# Mutational analysis of a minibinder against Regulator of sigma D

The binder covers a largely helical surface of Regulator of sigma D from Methylococcaceae, where nonpolar and aromatic side chains lie among charged ones, many of them acidic. All structures, and all gains, losses and neutral results, are computed rather than measured.

Target sequence: MATTVEPARPERRQRTAQLIDELQHERRDLWSLYCQIGELKPFNDVEPVKSKLMRFAEVLVDYVSLGHFGLYERILSGTERRESLIAVATDIYPEFSEVTELSVSFNDKYENAGEASALTNLADDLSALGESLARRFELEDRLCGLMRR

Starting binder sequence: FRFALEIFADAMEDNPDPASLREQYRRLRAEFGGDDIYYLLAILLALRYAFEVQEQYPDLSPEEQAEKLRERVDEFFALFDDDDDDDDDDDDDD

Structure prediction before any mutation:
């Protein structure tokens, strides 16, 4: 059926808002899984831990990918014109990149964990990843707050 | 990112063995992964999607699976495009 013609450029803002909502949804799922894995400590029973880890790693890669390809590429590739937003995104990008690298390394280490010995360092690795994710969430909230304006 | 996708699509067509694909990922990550976070994510997503395609479509030929991989990656990046239509097709010849 006939639809209202969109104004000159509101669809970019609507698309950005949709991406932010998606990212924040992924963030909530990711953090919930992080906490659920923490409840399985000590990691003596491999199968429940492995099951949760596979799900967590899947959501983790989705989350960091949405952030980098959906938000940062759009801001830093030249499509964004708000100078204060570009400045904030540029300033925090190195920390975002570090968290992404840590996330990929975590995924690589644990995606094929098949035995209890593969989980020896899991508690330490989760602790480090959780601190980095918490920092990334803070920086994201700052960035998303600016993008909504 | 098309560069990483085509490496895995070509690898899948040539040798679809999961261990071979994982070795290709490890080589690319060691060579380039520390320098470019977008490349790092691209090679990881390409590998992940290659495994998903092999699991979801185990009966397809390696060439058909490679095409499914290209479709899967296109679906992911369609989420980030601003244009409602392509301005122009960059398709290869028919």
């Amino acid at each position: 059926m006939a639809t209202t013609v969109e104004p000159a450029r509101p669809e970019r803002r609507q698309r950005t808002a949709q991406l932010i909502d998606e990212l924040q949804h992924e963030r909530r799922d990711l953090w919930s899984l992080y906490c659920q894995i923490g409840e399985l400590k000590p990691f003596n029973d491999v199968e429940p831990v492995k099951s949760k880890l596979m799900r967590f790693a899947e959501v983790l890669v989705d989350y960091v990918s949405l952030g980098h390809f959906g938000l940062y590429e759009r801001i830093l590739s030249g499509t964004e014109r708000r100078e204060s937003l570009i400045a904030v995104a540029t300033d925090i990008y190195p920390e975002f990149s570090e968290v992404t690298e840590l996330s990929v390394s975590f995924n690589d280490k644990y995606e094929n964990a098949g035995e209890a010995s593969a989980l020896t360092n899991l508690a330490d690795d989760l602790s480090a990843l959780g601190e980095s994710l918490a920092r990334r969430f803070e920086l994201e909230d700052r960035l998303c707050g600016l993008m909504r304006r | 990112f098309r560069f990483a996708l085509e490496i895995f699509a070509d690898a899948m067509e040539d040798n679809p063995d999961p261990a071979s694909l994982r070795e290709q990922y490890r080589r690319l990550r060691a060579e380039f992964g520390g320098d470019d976070i977008y490349y790092l994510l691209a090679i990881l997503l390409a590998l992940r999607y290659a495994f998903e395609v092999q699991e979801q479509y185990p009966d397809l030929s390696p060439e058909e699976q490679a095409e499914k991989l290209r479709e899967r990656v296109d679906e992911f990046f369609a989420l980030f495009d601003d244009d409602d239509d392509d301005d122009d097709d960059d398709d290869d010849d028919d």

At the start, binder helix 3 lies across target V61, H68, F69, T100 and V104. Helix 2 reaches target D108 and E111, while helix 4 covers target L19, L66, F69 and G70. Each trial mutates the template, the best binder so far, and is compared with it.

## Trial 1. R22E+Y38S

Binder R22, in helix 2, forms a salt bridge with target E111. Binder Y38, in helix 3, rests against target H68, F69 and E73 and hydrogen-bonds to the H68 backbone.

Predicted binding is improved, and the variant becomes the template. The new serine hydrogen-bonds to target H68 and E73, whereas the glutamate only grazes target N112. A small hydroxyl side chain may suit this polar spot, although the two effects are not separated.

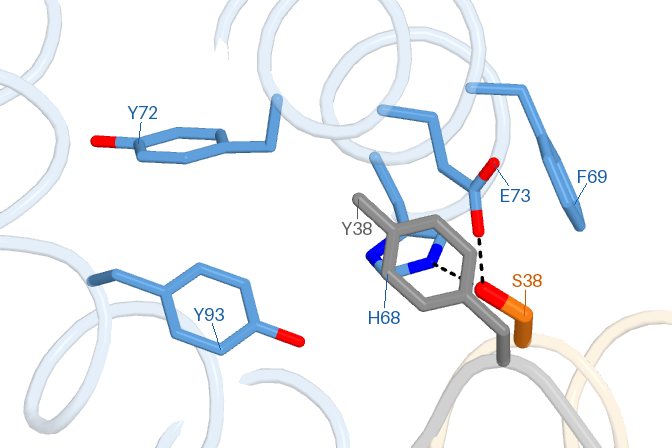
Y38S with target H68, F69, Y72, E73 and Y93, showing the old side chain in gray, the new one in orange and target residues in blue. Each close-up shows one of several predicted models, with close polar atoms joined by dashes; the discussion ignores those that don't recur across predictions.

## Trial 2. A4P

Binder A4, in helix 1, makes no consistent contact with the target.

Proline improves predicted binding and is kept. It makes no consistent contact either, so the interface offers no explanation. Its rigid backbone might help define the start of the helix.

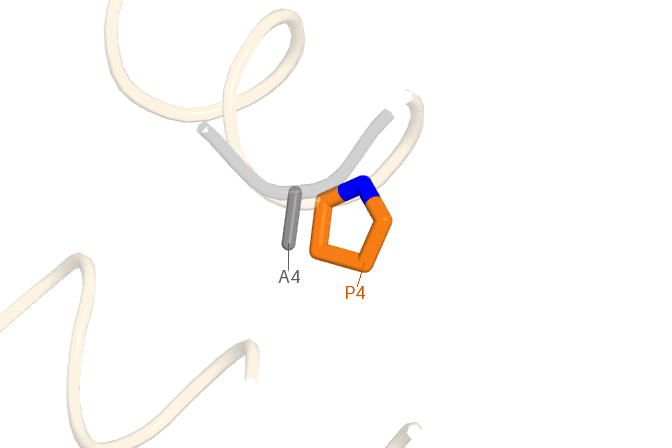
A4P, with no target residue near enough to be drawn.

## Trial 3. F80V+D88A

Binder F80, in helix 4, touches target L19, L66, F69 and G70. Binder D88, in the acidic tail, has no regular partner.

Predicted binding is essentially unchanged, and the template stays. Valine reaches only target F69 and G70, but the binder shifts and its F76 and L79 meet target L66, possibly compensating for the missing ring.

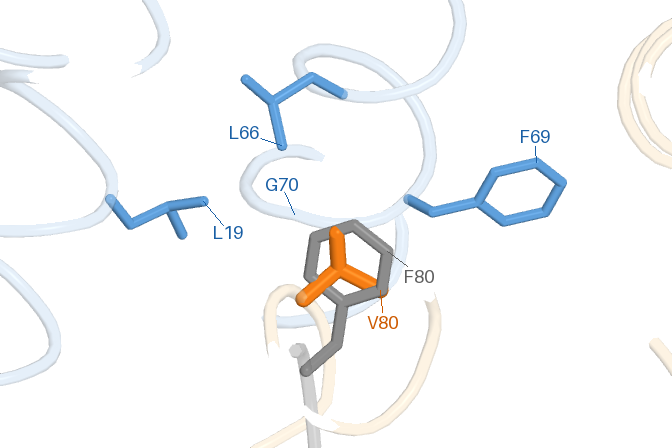
F80V with target L19, L66, F69 and G70.

## Trial 4. L45Y+F77L

Binder L45, in helix 3, sits against target S65, and binder F77, in helix 4, against target F69.

The pair greatly reduces predicted binding and is discarded. Tyrosine touches target V61 and S65, but binder positions 76 and 77 both lose target F69, and binder R48 loses its salt bridge to target D62. These losses may outweigh the added contact, and either mutation could be responsible.

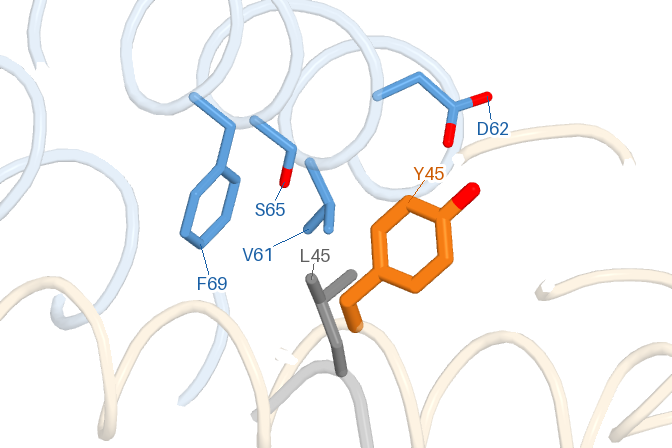
L45Y with target V61, D62, S65 and F69.

## Trial 5. F32N+I37R+S38I+R48Y

Binder F32, in helix 2, brushes target E101. In binder helix 3, I37 contacts target H68, S97, T100 and E101, and S38 hydrogen-bonds to target H68 and E73. Binder R48 bonds to the backbone of target E58 and pairs with target D62.

Predicted binding is reduced, so the template is retained. In a shifted pose, binder R37 keeps only target E101, now through a salt bridge, and N32 has no lasting contact. Binder I38 leans on target H68 and F69, while binder Y48 touches target E58 and V61 and hydrogen-bonds to target N107. The new interactions probably do not repay the lost polar bonds and the packing at position 37.

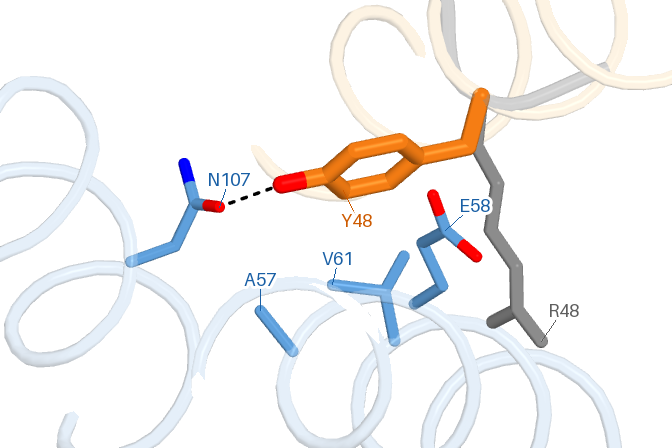
R48Y with target A57, E58, V61 and N107, the old binder superimposed on the new pose.

## Trial 6. L21I+F32W

Both positions belong to binder helix 2, where L21 has no persistent target contact and F32 just reaches target E101.

With these mutations predicted binding is improved, and both are carried forward. The pose shifts and tryptophan lies against target E101, although binder D82 loses a salt bridge to target R74. The larger ring may contribute, but isoleucine, still without a target partner, could also act through the binder's fold.

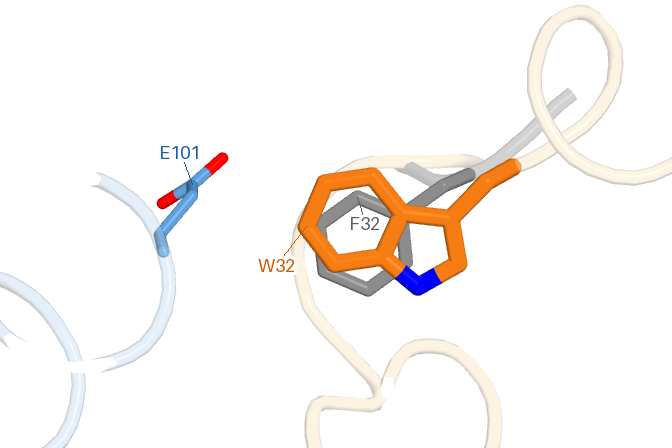
F32W with target E101.

## Trial 7. F1N+L44Y+D87K+D91E

The binder's N-terminal F1 touches target F69, and its L44, in helix 3, sits on target V61 and V104. Tail residues D87 and D91 have no stable contacts.

Predicted binding is sharply reduced, and the variant is dropped. It cannot be placed reliably on the target, so its contacts are unknown. Tyrosine may be too large or polar for the site between the valines, but it is one of four changes.

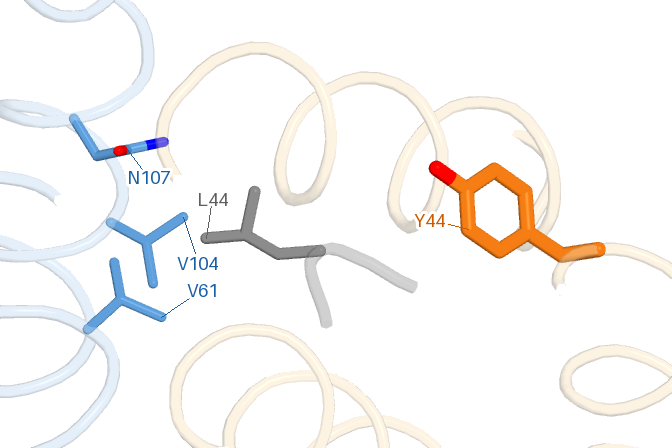
L44Y with target V61, V104 and N107, the variant superimposed on the template's pose.

## Trial 8. F1M+E22D+F77I+F80M

Binder F1, F77 and F80 all contact target F69, and F80 also reaches target L19, L66 and G70. Binder E22 grazes target N112.

A large reduction in predicted binding leaves the template in place. Binder M80 retains target L66, F69 and G70, but the other new residues hold no consistent contacts. The binder moves, separating its Y25 from target D108 and its W32 from target E101. Removing three aromatic rings together may loosen both the interface and the binder itself.

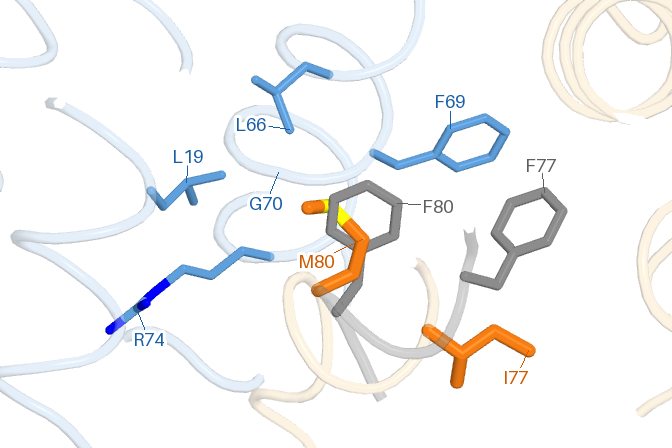
F80M and F77I with target L19, L66, F69, G70 and R74.

## Trial 9. I37L+D74V

Binder I37 nestles against target H68, S97 and T100. Binder D74, in helix 4, has no regular target partner.

Predicted binding is reduced, and neither mutation is adopted. Leucine keeps the same neighbors and adds target E101, which binder L40 loses, while valine gains none. This small exchange does not readily explain the result.

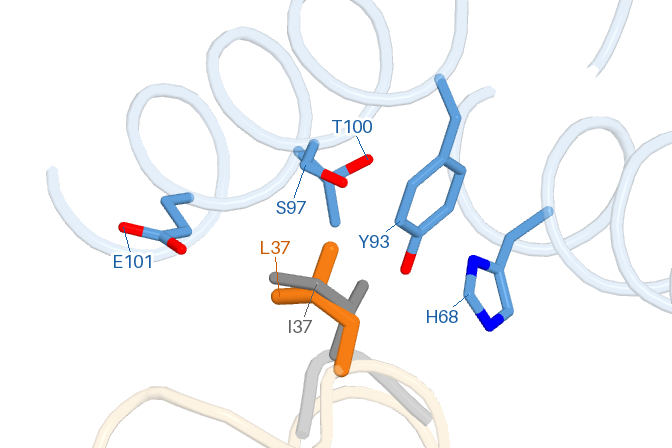
I37L with target H68, Y93, S97, T100 and E101.

## Trial 10. A11V+E22R

Binder A11, in helix 1, makes no lasting target contact, and binder E22 only skims target N112.

The variant leaves predicted binding about the same and is not kept. The restored arginine again pairs with target E111, and in a shifted pose binder D82 pairs with target R12. Valine has no partner. The added salt bridges bring no evident net benefit, perhaps because water competes for these charges.

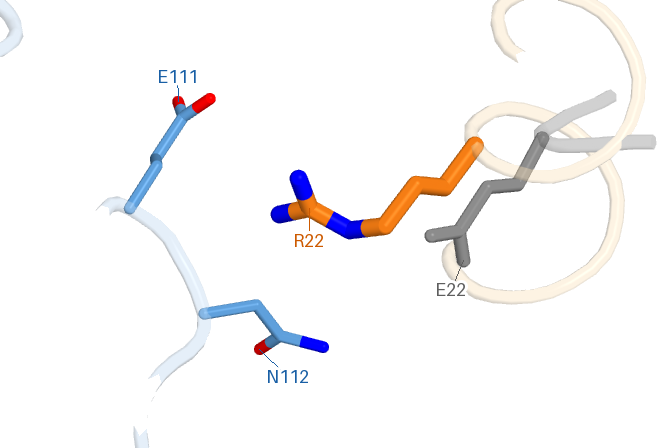
E22R with target E111 and N112.

## Trial 11. L5F+I37L+E55R+F80V

Binder L5 (helix 1) and E55 (helix 3) lack stable target contacts. Binder I37 touches target H68, S97 and T100, and binder F80 covers target L19, L66, F69 and G70.

Predicted binding is improved, and all four mutations enter the template. Binder R55 forms a salt bridge with target E58, L37 adds target E101, V80 keeps target F69 and G70, and F5 has no partner. Binder F76 and L79 take over target L66 and L19, respectively. Because I37L and F80V bring no gain in their earlier combinations, the charge reversal beside acidic target E58 is a plausible contributor, though not an isolated one.

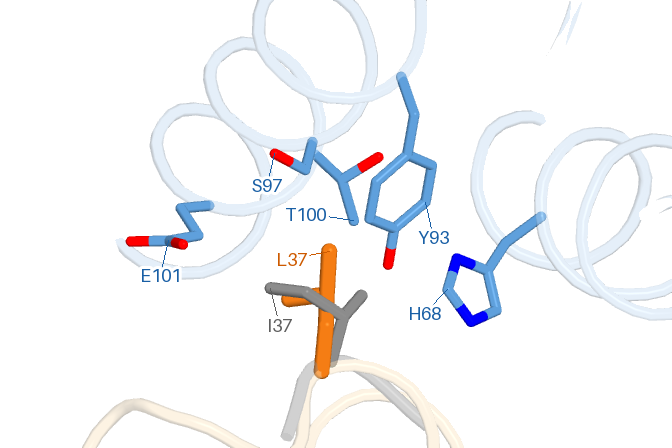
I37L with target H68, Y93, S97, T100 and E101.

## Trial 12. L41F

Binder L41, in helix 3, is surrounded by target V64, S65, H68, F69 and T100.

This single mutation strongly reduces predicted binding, and leucine stays. Phenylalanine touches the same residues, but binder L37 loses target H68 and T100, and binder Y25 loses its hydrogen bond to target D108. The ring is probably too bulky for a site that leucine already fills.

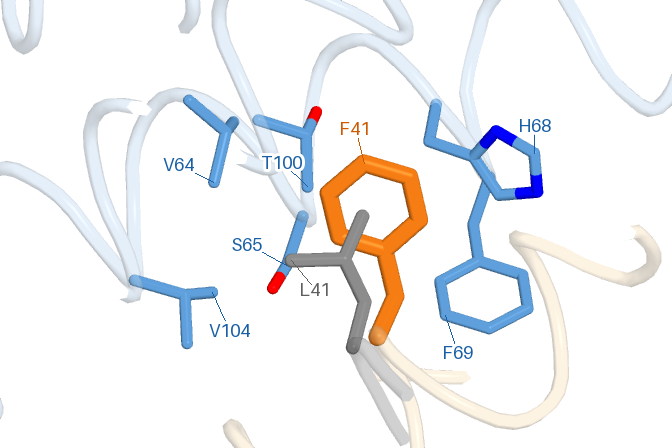
L41F with target V64, S65, H68, F69, T100 and V104.

## Trial 13. F3T+W32H+L40R+A42G

In binder helix 3, L40 rests on target V104 and A42 brushes target F69. Binder W32 now only grazes target E101, and F3, in the N-terminal loop, has no regular contact.

The combination improves predicted binding and becomes the template. Binder R40 forms a salt bridge with target E101, G42 still brushes target F69, and T3 and H32 have no stable partners. Matching another target carboxylate with arginine may account for the gain, but the other mutations could share in it.

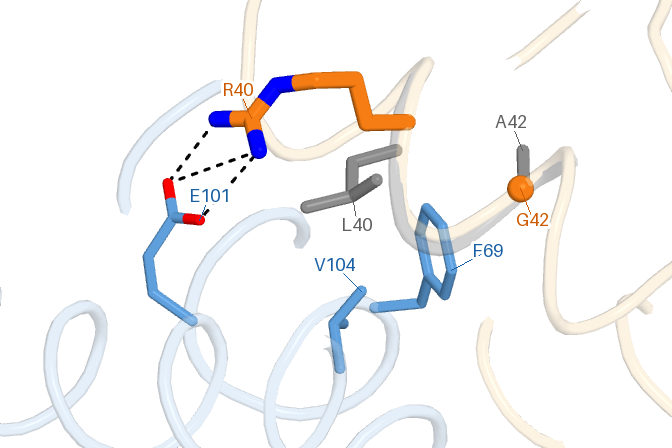
L40R and A42G with target F69, E101 and V104.

## Trial 14. R29F+L37M+L44R+L79P

Binder R29, in helix 2, pairs with target D108. Binder L37 contacts target H68, S97, T100 and E101, while L44 contacts target V61, V104 and N107. Binder L79, in helix 4, lies against target Q18, L19 and E22.

Predicted binding is greatly reduced, and the variant is set aside. No dependable arrangement of the complex emerges. Possible causes include a lost salt bridge, a charge placed against two valines and a proline within a helix.

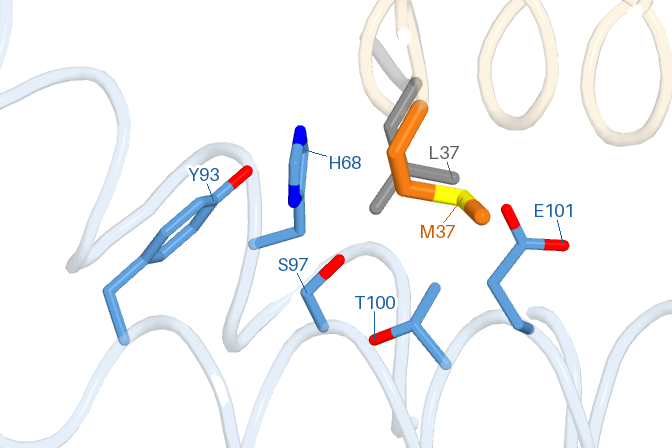
L37M with target H68, Y93, S97, T100 and E101.

## Trial 15. F77L

In the current template, binder F77 has no consistent contact with the target.

With leucine, predicted binding is much reduced, so phenylalanine is retained. Leucine also lacks a target partner, yet binder Y25 loses its hydrogen bond to target D108, and binder R29 no longer packs against that aspartate. F77 may therefore support the arrangement of the binder's helices, which would also fit trials 4 and 8.

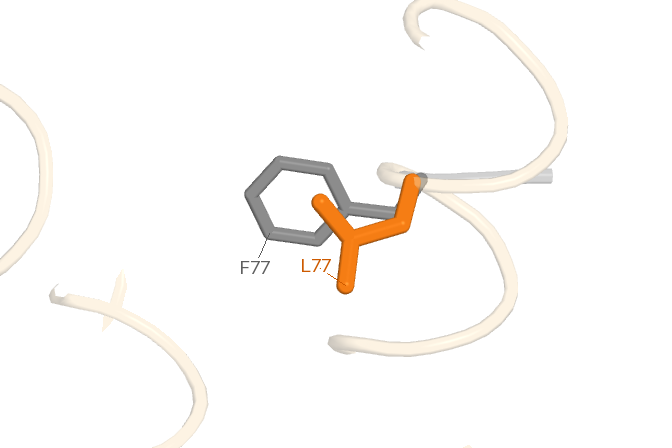
F77L, with no target residue near enough to be drawn.

## Final design

The best design is that of trial 13, with predicted binding greatly improved over the start and a confidently modelled interface. It carries F3T+A4P+L5F+L21I+R22E+F32H+I37L+Y38S+L40R+A42G+E55R+F80V.

Final binder sequence: FRTPFEIFADAMEDNPDPASIEEQYRRLRAEHGGDDLSYRLGILLALRYAFEVQRQYPDLSPEEQAEKLRERVDEFFALVDDDDDDDDDDDDDD

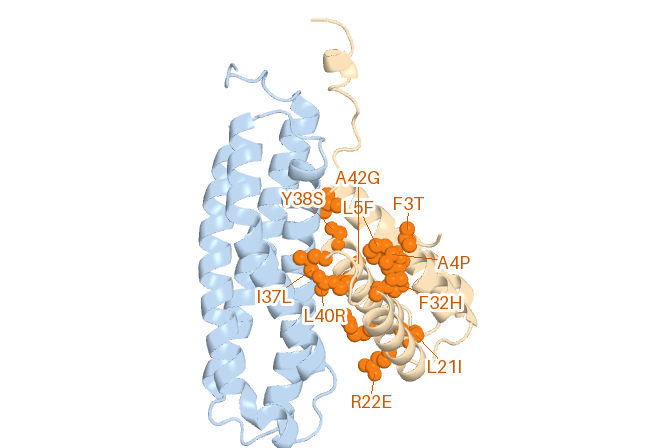
The whole final complex, with the target in pale blue, the binder in pale orange and side chains that differ from the start as orange spheres.

## What the target wants from a binder

The predictions favor an aliphatic center on binder helix 3: leucine or isoleucine at 37 against target H68 and T100, leucine at 41 between target V64 and F69, and leucine at 44 on target V61 and V104. Binder F76, L79 and V80 extend this nonpolar cover over target L19, L66 and F69, and position 80 need not be aromatic.

Around this center, the favored design answers acidic groups with arginine: binder R29, R40, R48 and R55 pair with target D108, E101, D62 and E58, respectively. Hydroxyl-bearing residues add hydrogen bonds, binder Y25 to target D108 and binder S38 to target H68 and E73. Tail residues D82 and D84 meet target R12 and R15. Most of these preferences are inferred from contacts and combined mutations.

The clearest changes to avoid are phenylalanine at binder position 41 and leucine in place of binder F77, each of which sharply reduces predicted binding on its own. With less certainty, the predictions also disfavor large polar or charged side chains at binder position 44 and proline at 79.